The target is a bacterial homolog of stage 0 sporulation protein A, and the binder was an 83-residue minibinder with three helices.

Target sequence: MSKKLILLVEDDKTIRKFISTALLTQDYDVKEAITGKEGISIAVSYSPDVVLLDLGLEDMDGIEVIKAIRQFSNIPIIVVSAREQDRDKVEVFDAGADDYLTKPFSIVEFISKSKSSI

Starting binder: SNFMRNVIKMIASFVVLYKSGKKSIEGLLEYVEGKKRQLSEGIRELEAKEMTEKEKELVKLLEAMYEVAEKPLEFLKEQKAKQ

Backbone model:
């Protein structure tokens, strides 16, 4: 039985480590990429179920990583950035991202919204 | 369904805050502990009554988010102990 595979594109070793170990608690497999180019290569080769992408890559614009993946795949892409501008949000979604996180996810709001959807 | 995506977004929220540099280790600990409390409270409220199948699925998701939050908590406690 194959585990679900997450591609993590992140250059910070500490962040890669705790994300990978945290996701392992859910029996997810993680492939790590340190650069945008490596991320695209892994996405082609392994067809992950989700991509978690940090925009703060040094080798290329994170927007270009999204566009590159969209040339061959509709894999869900969740984008993370510690810095936020309204223009950047529009560019991220127009490029093909499925989520864009620039601030902490609200648990209380999420639960409330999920209950009302029922 | 977005079960896996929501689990990932839980851990990604910590990454956003951690990388911002705006909080001390103590502030980050309080953040993670607060999120775990919110998840526990949400689970208890849902389980306090007869649940629909969708509500049972939501509880499983909240439980997964709670479990995922243990790793950032462990990391931060280790960092604080080094101070």
């Amino acid at each position: 039985m194959s585990k679900k595979l997450i591609l993590l594109v992140e250059d910070d070793k500490t962040i890669r480590k705790f994300i990978s170990t945290a996701l392992l608690t859910q029996d997810y497999d993680v492939k790590e990429a340190i650069t945008g180019k490596e991320g695209i290569s892994i996405a082609v080769s392994y067809s992950p179920d989700v991509v978690l992408l940090d925009l703060g890559l040094e080798d290329m614009d994170g927007i270009e990583v999204i566009k590159a993946i969209r040339q061959f795949s509709n894999i869900p892409i969740i984008v993370v950035s510690a810095r936020e501008q309204d223009r950047d949000k529009v560019e991220v979604f127009d490029a093909g991202a499925d989520d864009y996180l620039t601030k902490p996810f609200s648990i209380v709001e999420f639960i409330s919204k999920s209950k009302s959807s029922i | 369904s977005n079960f896996m995506r929501n689990v990932i977004k839980m851990i990604a929220s910590f990454v956003v805050l951690y990388k911002s540099g705006k909080k001390s280790i103590e502030g980050l600990l309080e953040y993670v502990e607060g999120k775990k409390r919110q998840l526990s409270e949400g689970i208890r409220e849902l389980e306090a009554k007869e649940m629909t199948e969708k509500e049972k699925e939501l509880v499983k998701l909240l439980e997964a988010m709670y479990e995922v939050a243990e790793k950032p908590l462990e990391f931060l406690k280790e960092q604080k102990a080094k101070q």

The site was a broad, largely hydrophobic surface. Binder helix 1 lay across the target's strands, including L52, I78 and L101, between the target helix carrying F18 and the loop carrying F105. Helices 2 and 3 met the target's C-terminal helix around I107 and F110, and helix 3 also reached A22 and Q26.

All structures and outcomes here were computed from models of the interface, not measured. Mutations always refer to the binder.

## Round 1: M10F/K71V

Binder M10, in helix 1, rested against target I107, while K71, in helix 3, lay along target T21, A22 and T25. In the predictions, M10F/K71V likely favored complex formation, and both mutations were kept.

F10 held on to I107 and added target F105, while V71 touched target F18, T21 and A22. An aromatic ring and a small uncharged side chain plausibly suited these greasy surroundings, though their contributions could not be separated.

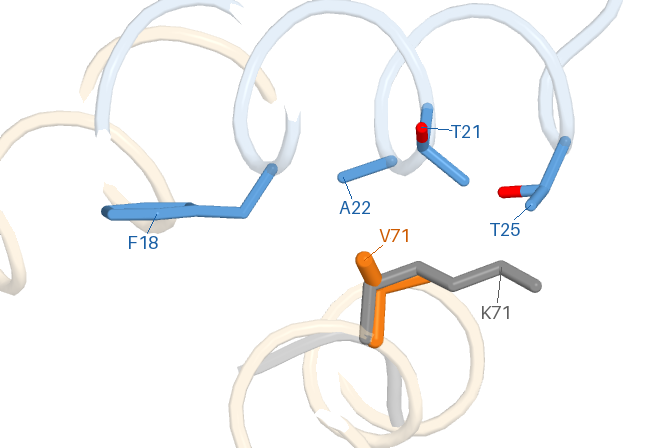
K71V with target F18, T21, A22 and T25; in the close-ups, the old side chain is gray, the new one orange and the target blue. In every panel, a dashed line is a polar contact in that particular model; the text follows the consensus of the predictions, so the two can differ.

## Round 2: P72I

P72, in helix 3, had no steady contact with the target at this stage. With P72I, the modelled complex seemed more tightly bound, and the mutation was carried forward.

I72 settled against target F18, as did binder F75. The gain may have come from covering that ring, from removing a proline that strained the helix, or both.

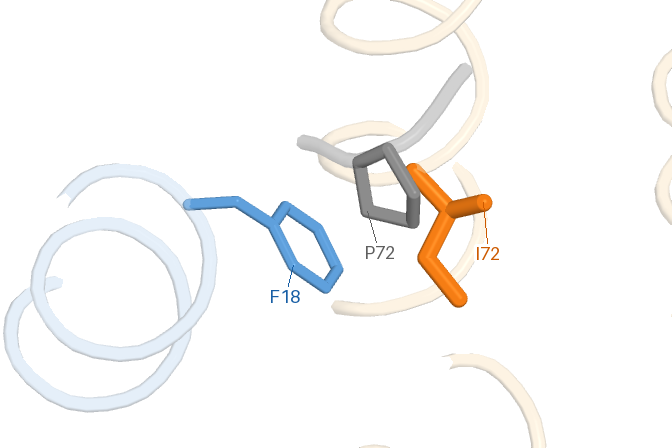
P72I beside target F18.

## Round 3: M4T/K35E

M4, early in helix 1, touched target K4, I6, Y28 and V50. K35, in helix 2, touched target I107 and hydrogen-bonded to the backbone of F105. Against the best design so far, M4T/K35E ranked higher for predicted binding and was adopted.

T4 gave up I6 and V50 but formed a hydrogen bond with Y28. E35 stayed on I107 without the backbone bond. These trades did not clearly explain the improvement.

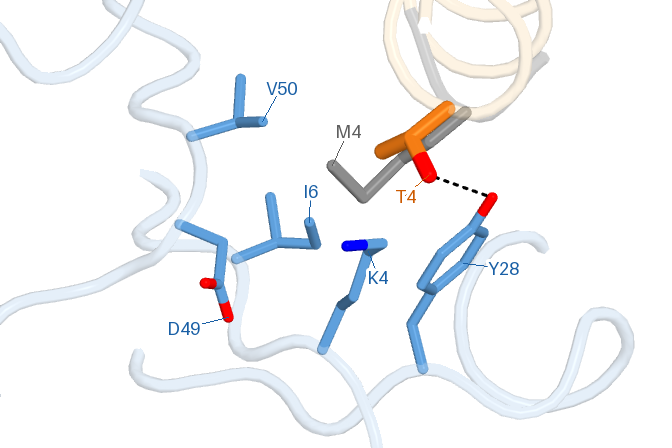
M4T with target K4, I6, Y28, D49 and V50.

## Round 4: F10Y/E45K

Binder F10 sat against target F105 and I107, and E45, in helix 2, made a salt bridge with target K115. F10Y/E45K was predicted to be roughly binding-neutral and was not kept.

Y10 preserved the ring's contacts, while K45 had no steady partner. Reversing the charge removed the salt bridge at no evident cost, suggesting that it contributed little.

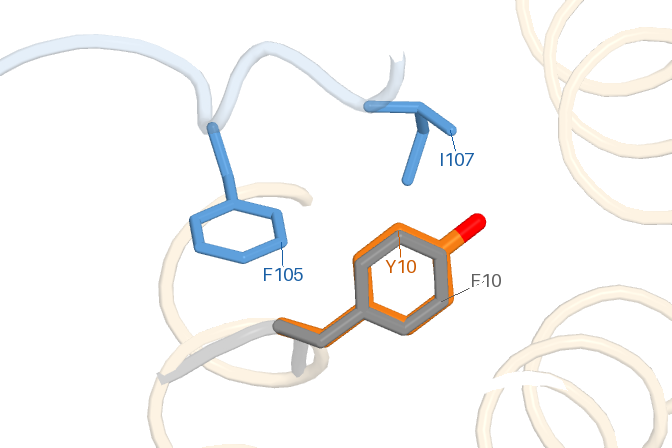
F10Y with target F105 and I107.

## Round 5: A12Q/V68D

A12, in helix 1, faced target V80 on a strand, and V68, in helix 3, touched target Q26. With A12Q/V68D in place, predicted binding went down, so the pair was discarded.

Q12 reached target L52 as well as V80, and D68 touched A22 and hydrogen-bonded to Q26. However, binder R5 lost its salt bridge to target D99. Pushing polar groups against nonpolar side chains may have cost more than the new contacts repaid.

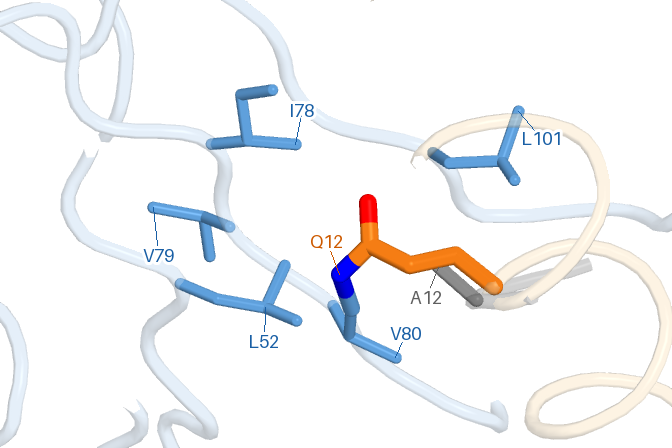
A12Q with target L52, I78, V79, V80 and L101.

## Round 6: A12G

This round removed the methyl group that A12 rested on target V80. Predicted affinity was about maintained, and alanine stayed.

G12 only grazed target V80 and L101, and binder S13 lost its hydrogen bond to the target's F105 backbone. The methyl seemed dispensable, so leaving room here may have mattered more than making contact.

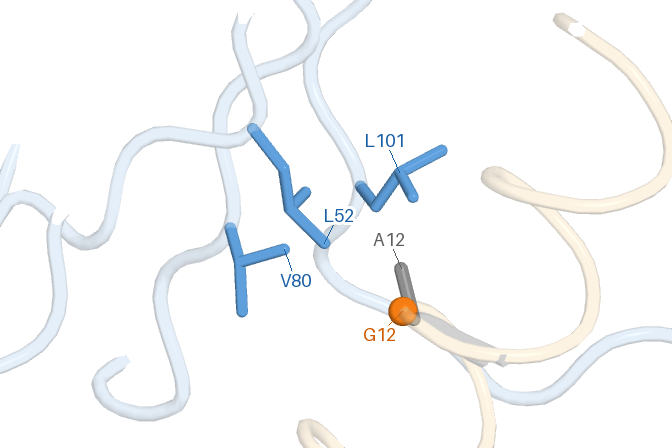
A12G with target L52, V80 and L101.

## Round 7: T4M/F10Y

Binder T4 touched target K4 and hydrogen-bonded to Y28, while F10 lay on target F105 and I107. In the model, T4M/F10Y likely left complex formation unaffected, and neither mutation was retained.

M4 regained target I6 and V50 in place of the hydrogen bond, and Y10 matched phenylalanine's contacts. Packing and hydrogen bonding looked interchangeable at position 4, which cautioned against crediting threonine alone for round 3.

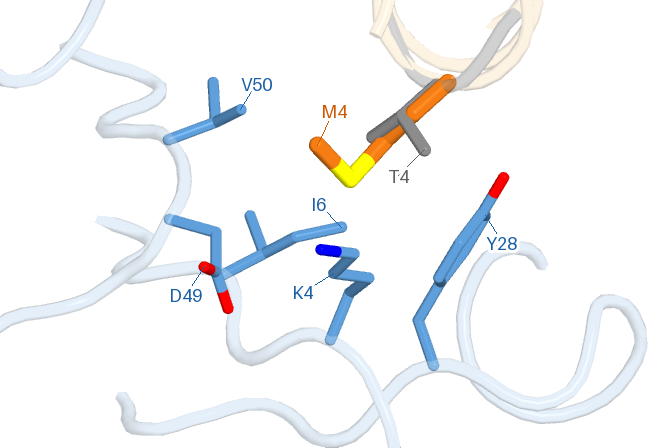
T4M with target K4, I6, Y28, D49 and V50.

## Round 8: V15Y/K54R

V15, in helix 1, nestled against target I15, F18 and I19. K54, in helix 3, touched target I118. With V15Y/K54R, the predicted complex seemed more loosely bound, and the variant was dropped.

Y15 left F18 and I19, reaching toward target V80 and hydrogen-bonding to E10 and D54. R54 traded I118 for a hydrogen bond to target S117. Both swapped hydrophobic packing for polar contacts, perhaps a poor exchange because those polar groups could already bond with water.

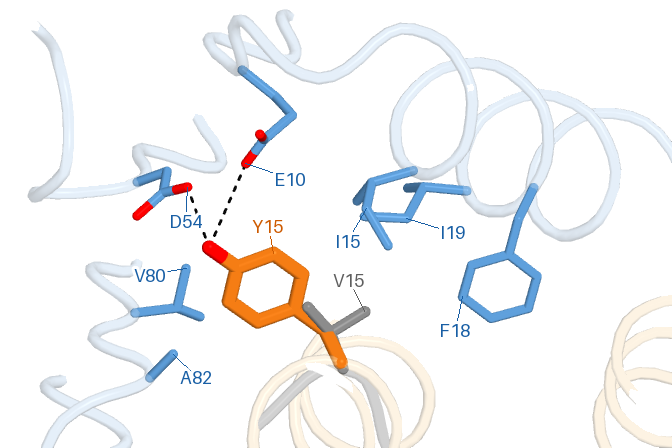
V15Y with target E10, I15, F18, I19, D54, V80 and A82.

## Round 9: N6W/K9F

In helix 1, N6 touched target F110, and K9 lay across target I78 and L101 while forming a salt bridge with D99. N6W/K9F ranked about level with the best design so far for predicted binding and was set aside.

W6 still touched only F110. F9 stayed against I78 and D99 but lost L101 and the salt bridge. The bulky rings found no new partners, which may explain the lack of benefit.

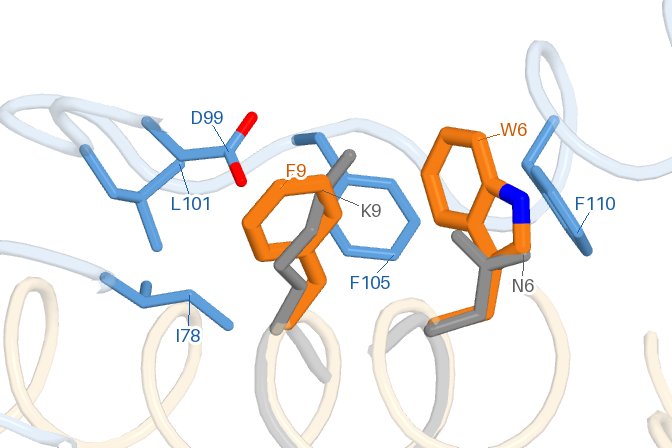
N6W and K9F with target I78, D99, L101, F105 and F110.

## Round 10: K54E/L62F

In helix 3, K54 touched target I118, and L62 leaned on target F110 and I111. K54E/L62F was computed to be essentially neutral for binding and went no further.

E54 kept I118 despite the reversed charge, and F62 added target S114. Leucine probably already covered the useful hydrophobic surface.

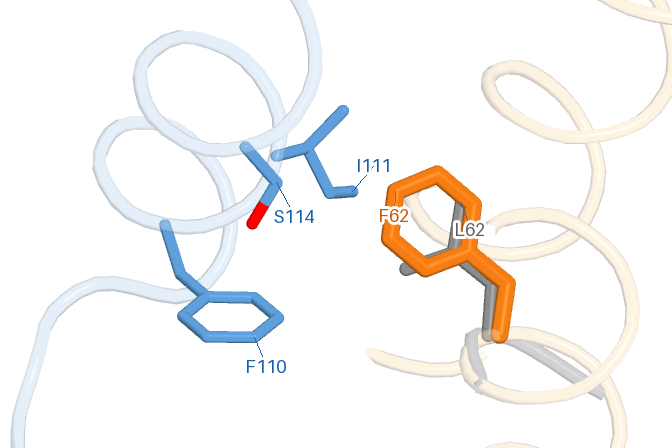
L62F with target F110, I111 and S114.

## Round 11: K19R/I72V

K19, in helix 1, formed salt bridges with target E10 and D54 and touched I15 and A82. Binder I72 rested on target F18. After K19R/I72V, predicted binding more or less stayed put, and the design was left unchanged.

R19 kept both salt bridges and replaced the packing with a hydrogen bond to the target's S81 backbone. V72 still reached F18. These conservative swaps apparently preserved what mattered: a positive charge by the acids and a nonpolar group by the ring.

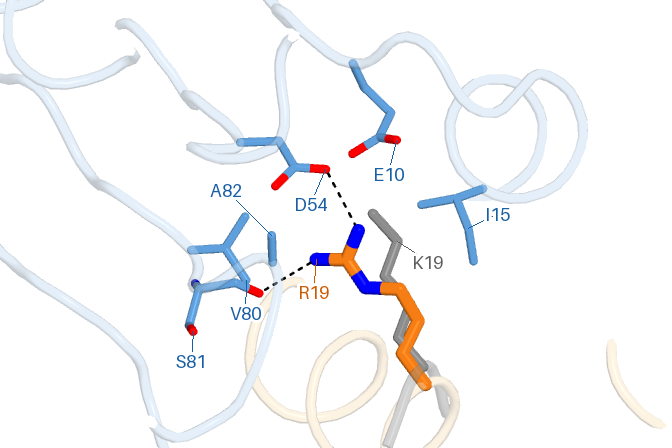
K19R with target E10, I15, D54, V80, S81 and A82.

## Round 12: V68L

Binder V68 touched target Q26 from helix 3. With V68L, modelled affinity held about steady, so valine remained.

The longer leucine also reached target A22, but binder V71 lost touch with target F18. One contact may simply have offset the other.

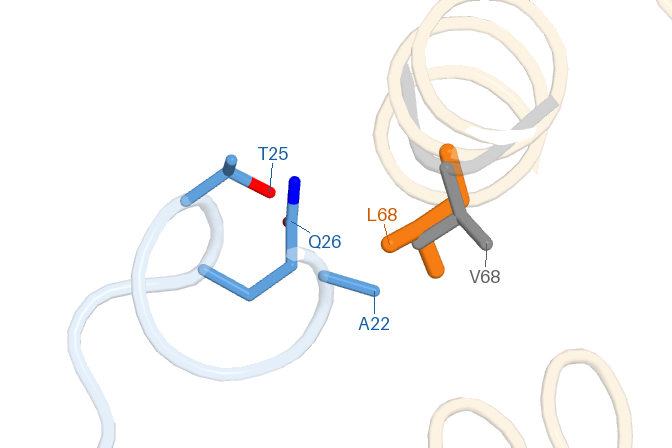
V68L with target A22, T25 and Q26.

## Round 13: E45A/L46Q

Both helix 2 residues engaged target K115, E45 through its salt bridge and L46 through packing. By prediction, E45A/L46Q likely made little difference to complex formation, and it was not adopted.

A45 had no steady contact, and Q46 hardly reached K115. Together with round 4, this suggested that the K115 edge carried little of the interface.

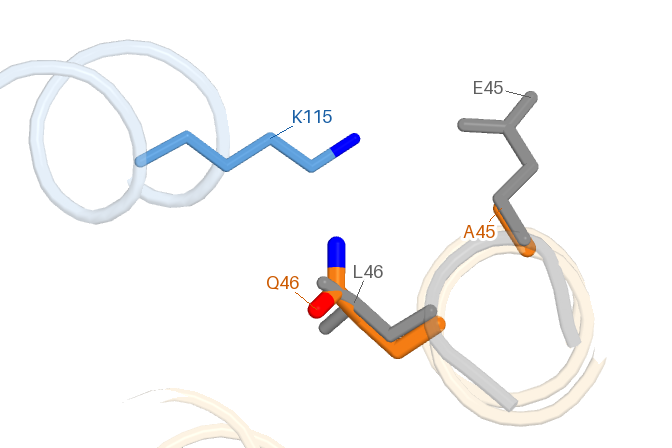
E45A and L46Q beside target K115.

## Round 14: A12E/S13K

Binder A12 faced target V80, while its neighbor S13 touched target P104 and F105 and hydrogen-bonded to the F105 backbone. With A12E/S13K, the modelled complex seemed less tightly bound, and both mutations were rejected.

K13 retained serine's contacts, while E12 placed a carboxylate among target L52, V80 and L101. Burying that charge was a plausible cause, consistent with the loss involving glutamine and the tolerance of glycine, although neither polar replacement was tested alone.

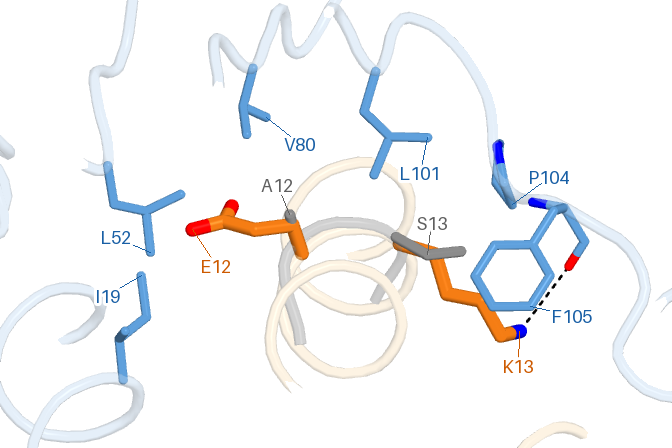
A12E and S13K with target I19, L52, V80, L101, P104 and F105.

## Round 15: T4M/V71L

Binder T4 touched target K4 and hydrogen-bonded to Y28, and V71 now lay against target F18, A22 and T25. T4M/V71L ranked about equally with the best design so far for predicted binding and was not carried forward.

M4 again exchanged the hydrogen bond for target I6 and V50, while L71 kept A22 and T25 but lost F18. Either aliphatic side chain seemed adequate at position 71.

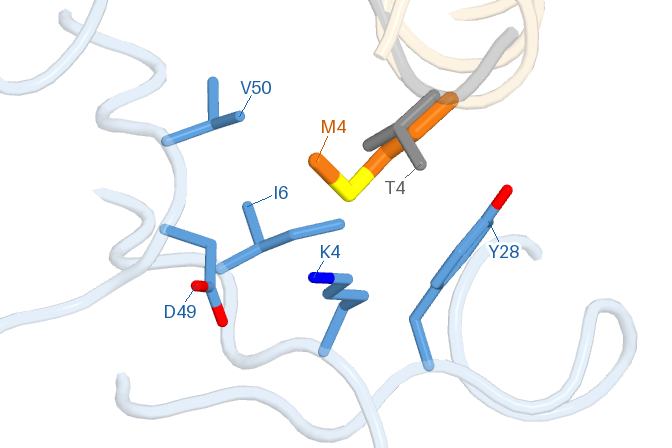
T4M with target K4, I6, Y28, D49 and V50.

## Round 16: I11Y/L61Y

I11, in helix 1, fitted against target I19, A22 and L23, and L61, in helix 3, touched target F110. I11Y/L61Y was a predicted loss for binding and was discarded.

Y11 added target F18 and a hydrogen bond to Q26, while Y61 stayed on F110. Meanwhile, binder T4 lost its hydrogen bond to target Y28, and R5 left target I78. The added bulk may have shifted helix 1, though either tyrosine could have been responsible.

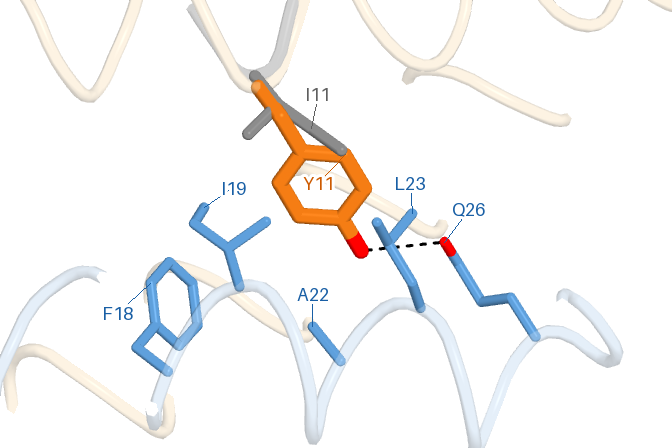
I11Y with target F18, I19, A22, L23 and Q26.

## Round 17: Y31W/A64Q

Y31, in helix 2, only brushed target P104 and F105, and A64, in helix 3, scarcely touched target Q26. With Y31W/A64Q, expected binding stayed about where it was, and neither mutation was kept.

W31 made no steady contact, while Q64 hydrogen-bonded to Q26. That bond probably competed with water and so added little.

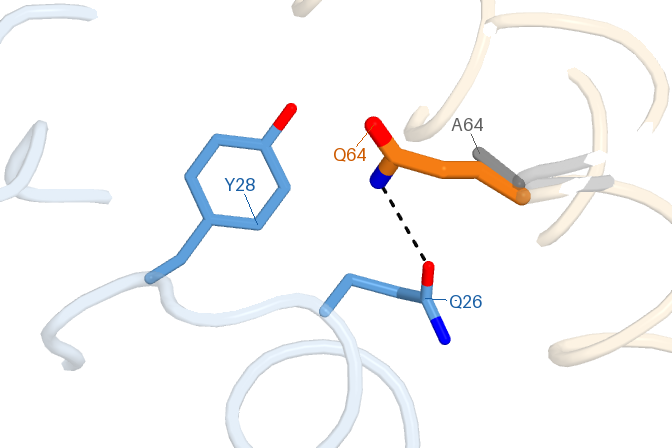
A64Q with target Q26 and Y28.

## Round 18: M65F/I72F

In helix 3, M65 touched target F110 and I72 touched target F18. Computed affinity was largely unchanged by M65F/I72F, so the pair was not adopted.

F65 extended to target F105 and I107, and F72 stayed on F18, while binder V68 lost target Q26. Both positions appeared to have room for a ring without needing one.

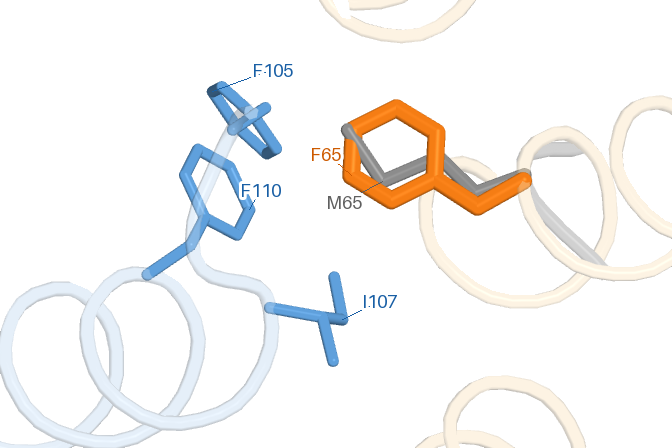
M65F with target F105, I107 and F110.

## What this target wants

The best design overall came from round 3 and carried M4T/M10F/K35E/K71V/P72I. It ranked far above the start for predicted binding, with a confidently modelled interface.

Final binder: SNFTRNVIKFIASFVVLYKSGKKSIEGLLEYVEGEKRQLSEGIRELEAKEMTEKEKELVKLLEAMYEVAEVILEFLKEQKAKQ

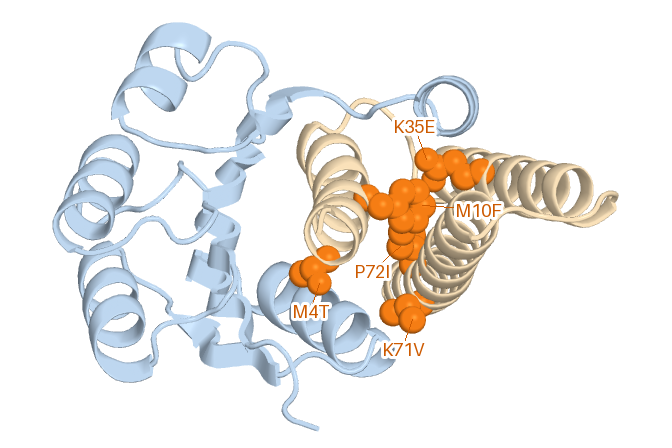
The final complex, with the target pale blue, the binder pale orange and side chains that differ from the start shown as orange spheres.

The predictions favored a well-fitted hydrophobic core along binder helix 1: I8 against the target's strands, aliphatic I11 and V15 against the helix around target I19, and a small residue at position 12 facing target V80. At position 10, either phenylalanine or tyrosine suited target F105 and I107.

On binder helix 3, they favored nonpolar side chains at 71 and 72, near target F18 and A22. Replacing the proline at 72 was the only gain traced to a single mutation, and valine or phenylalanine also seemed acceptable there. Hydrophobic residues at 61, 62 and 65 covered target F110.

Lysine or arginine at binder position 19 paired with target E10 and D54, although removing that charge was never tested. Binder positions 4, 45 and 46 looked permissive.

The predictions argued against long polar or charged residues at binder position 12 and tyrosine at 11 or 15, with the caveat that each was tested alongside another mutation. Extra hydrogen bonds or bulk brought no reliable benefit, and the models generally preferred snug nonpolar packing.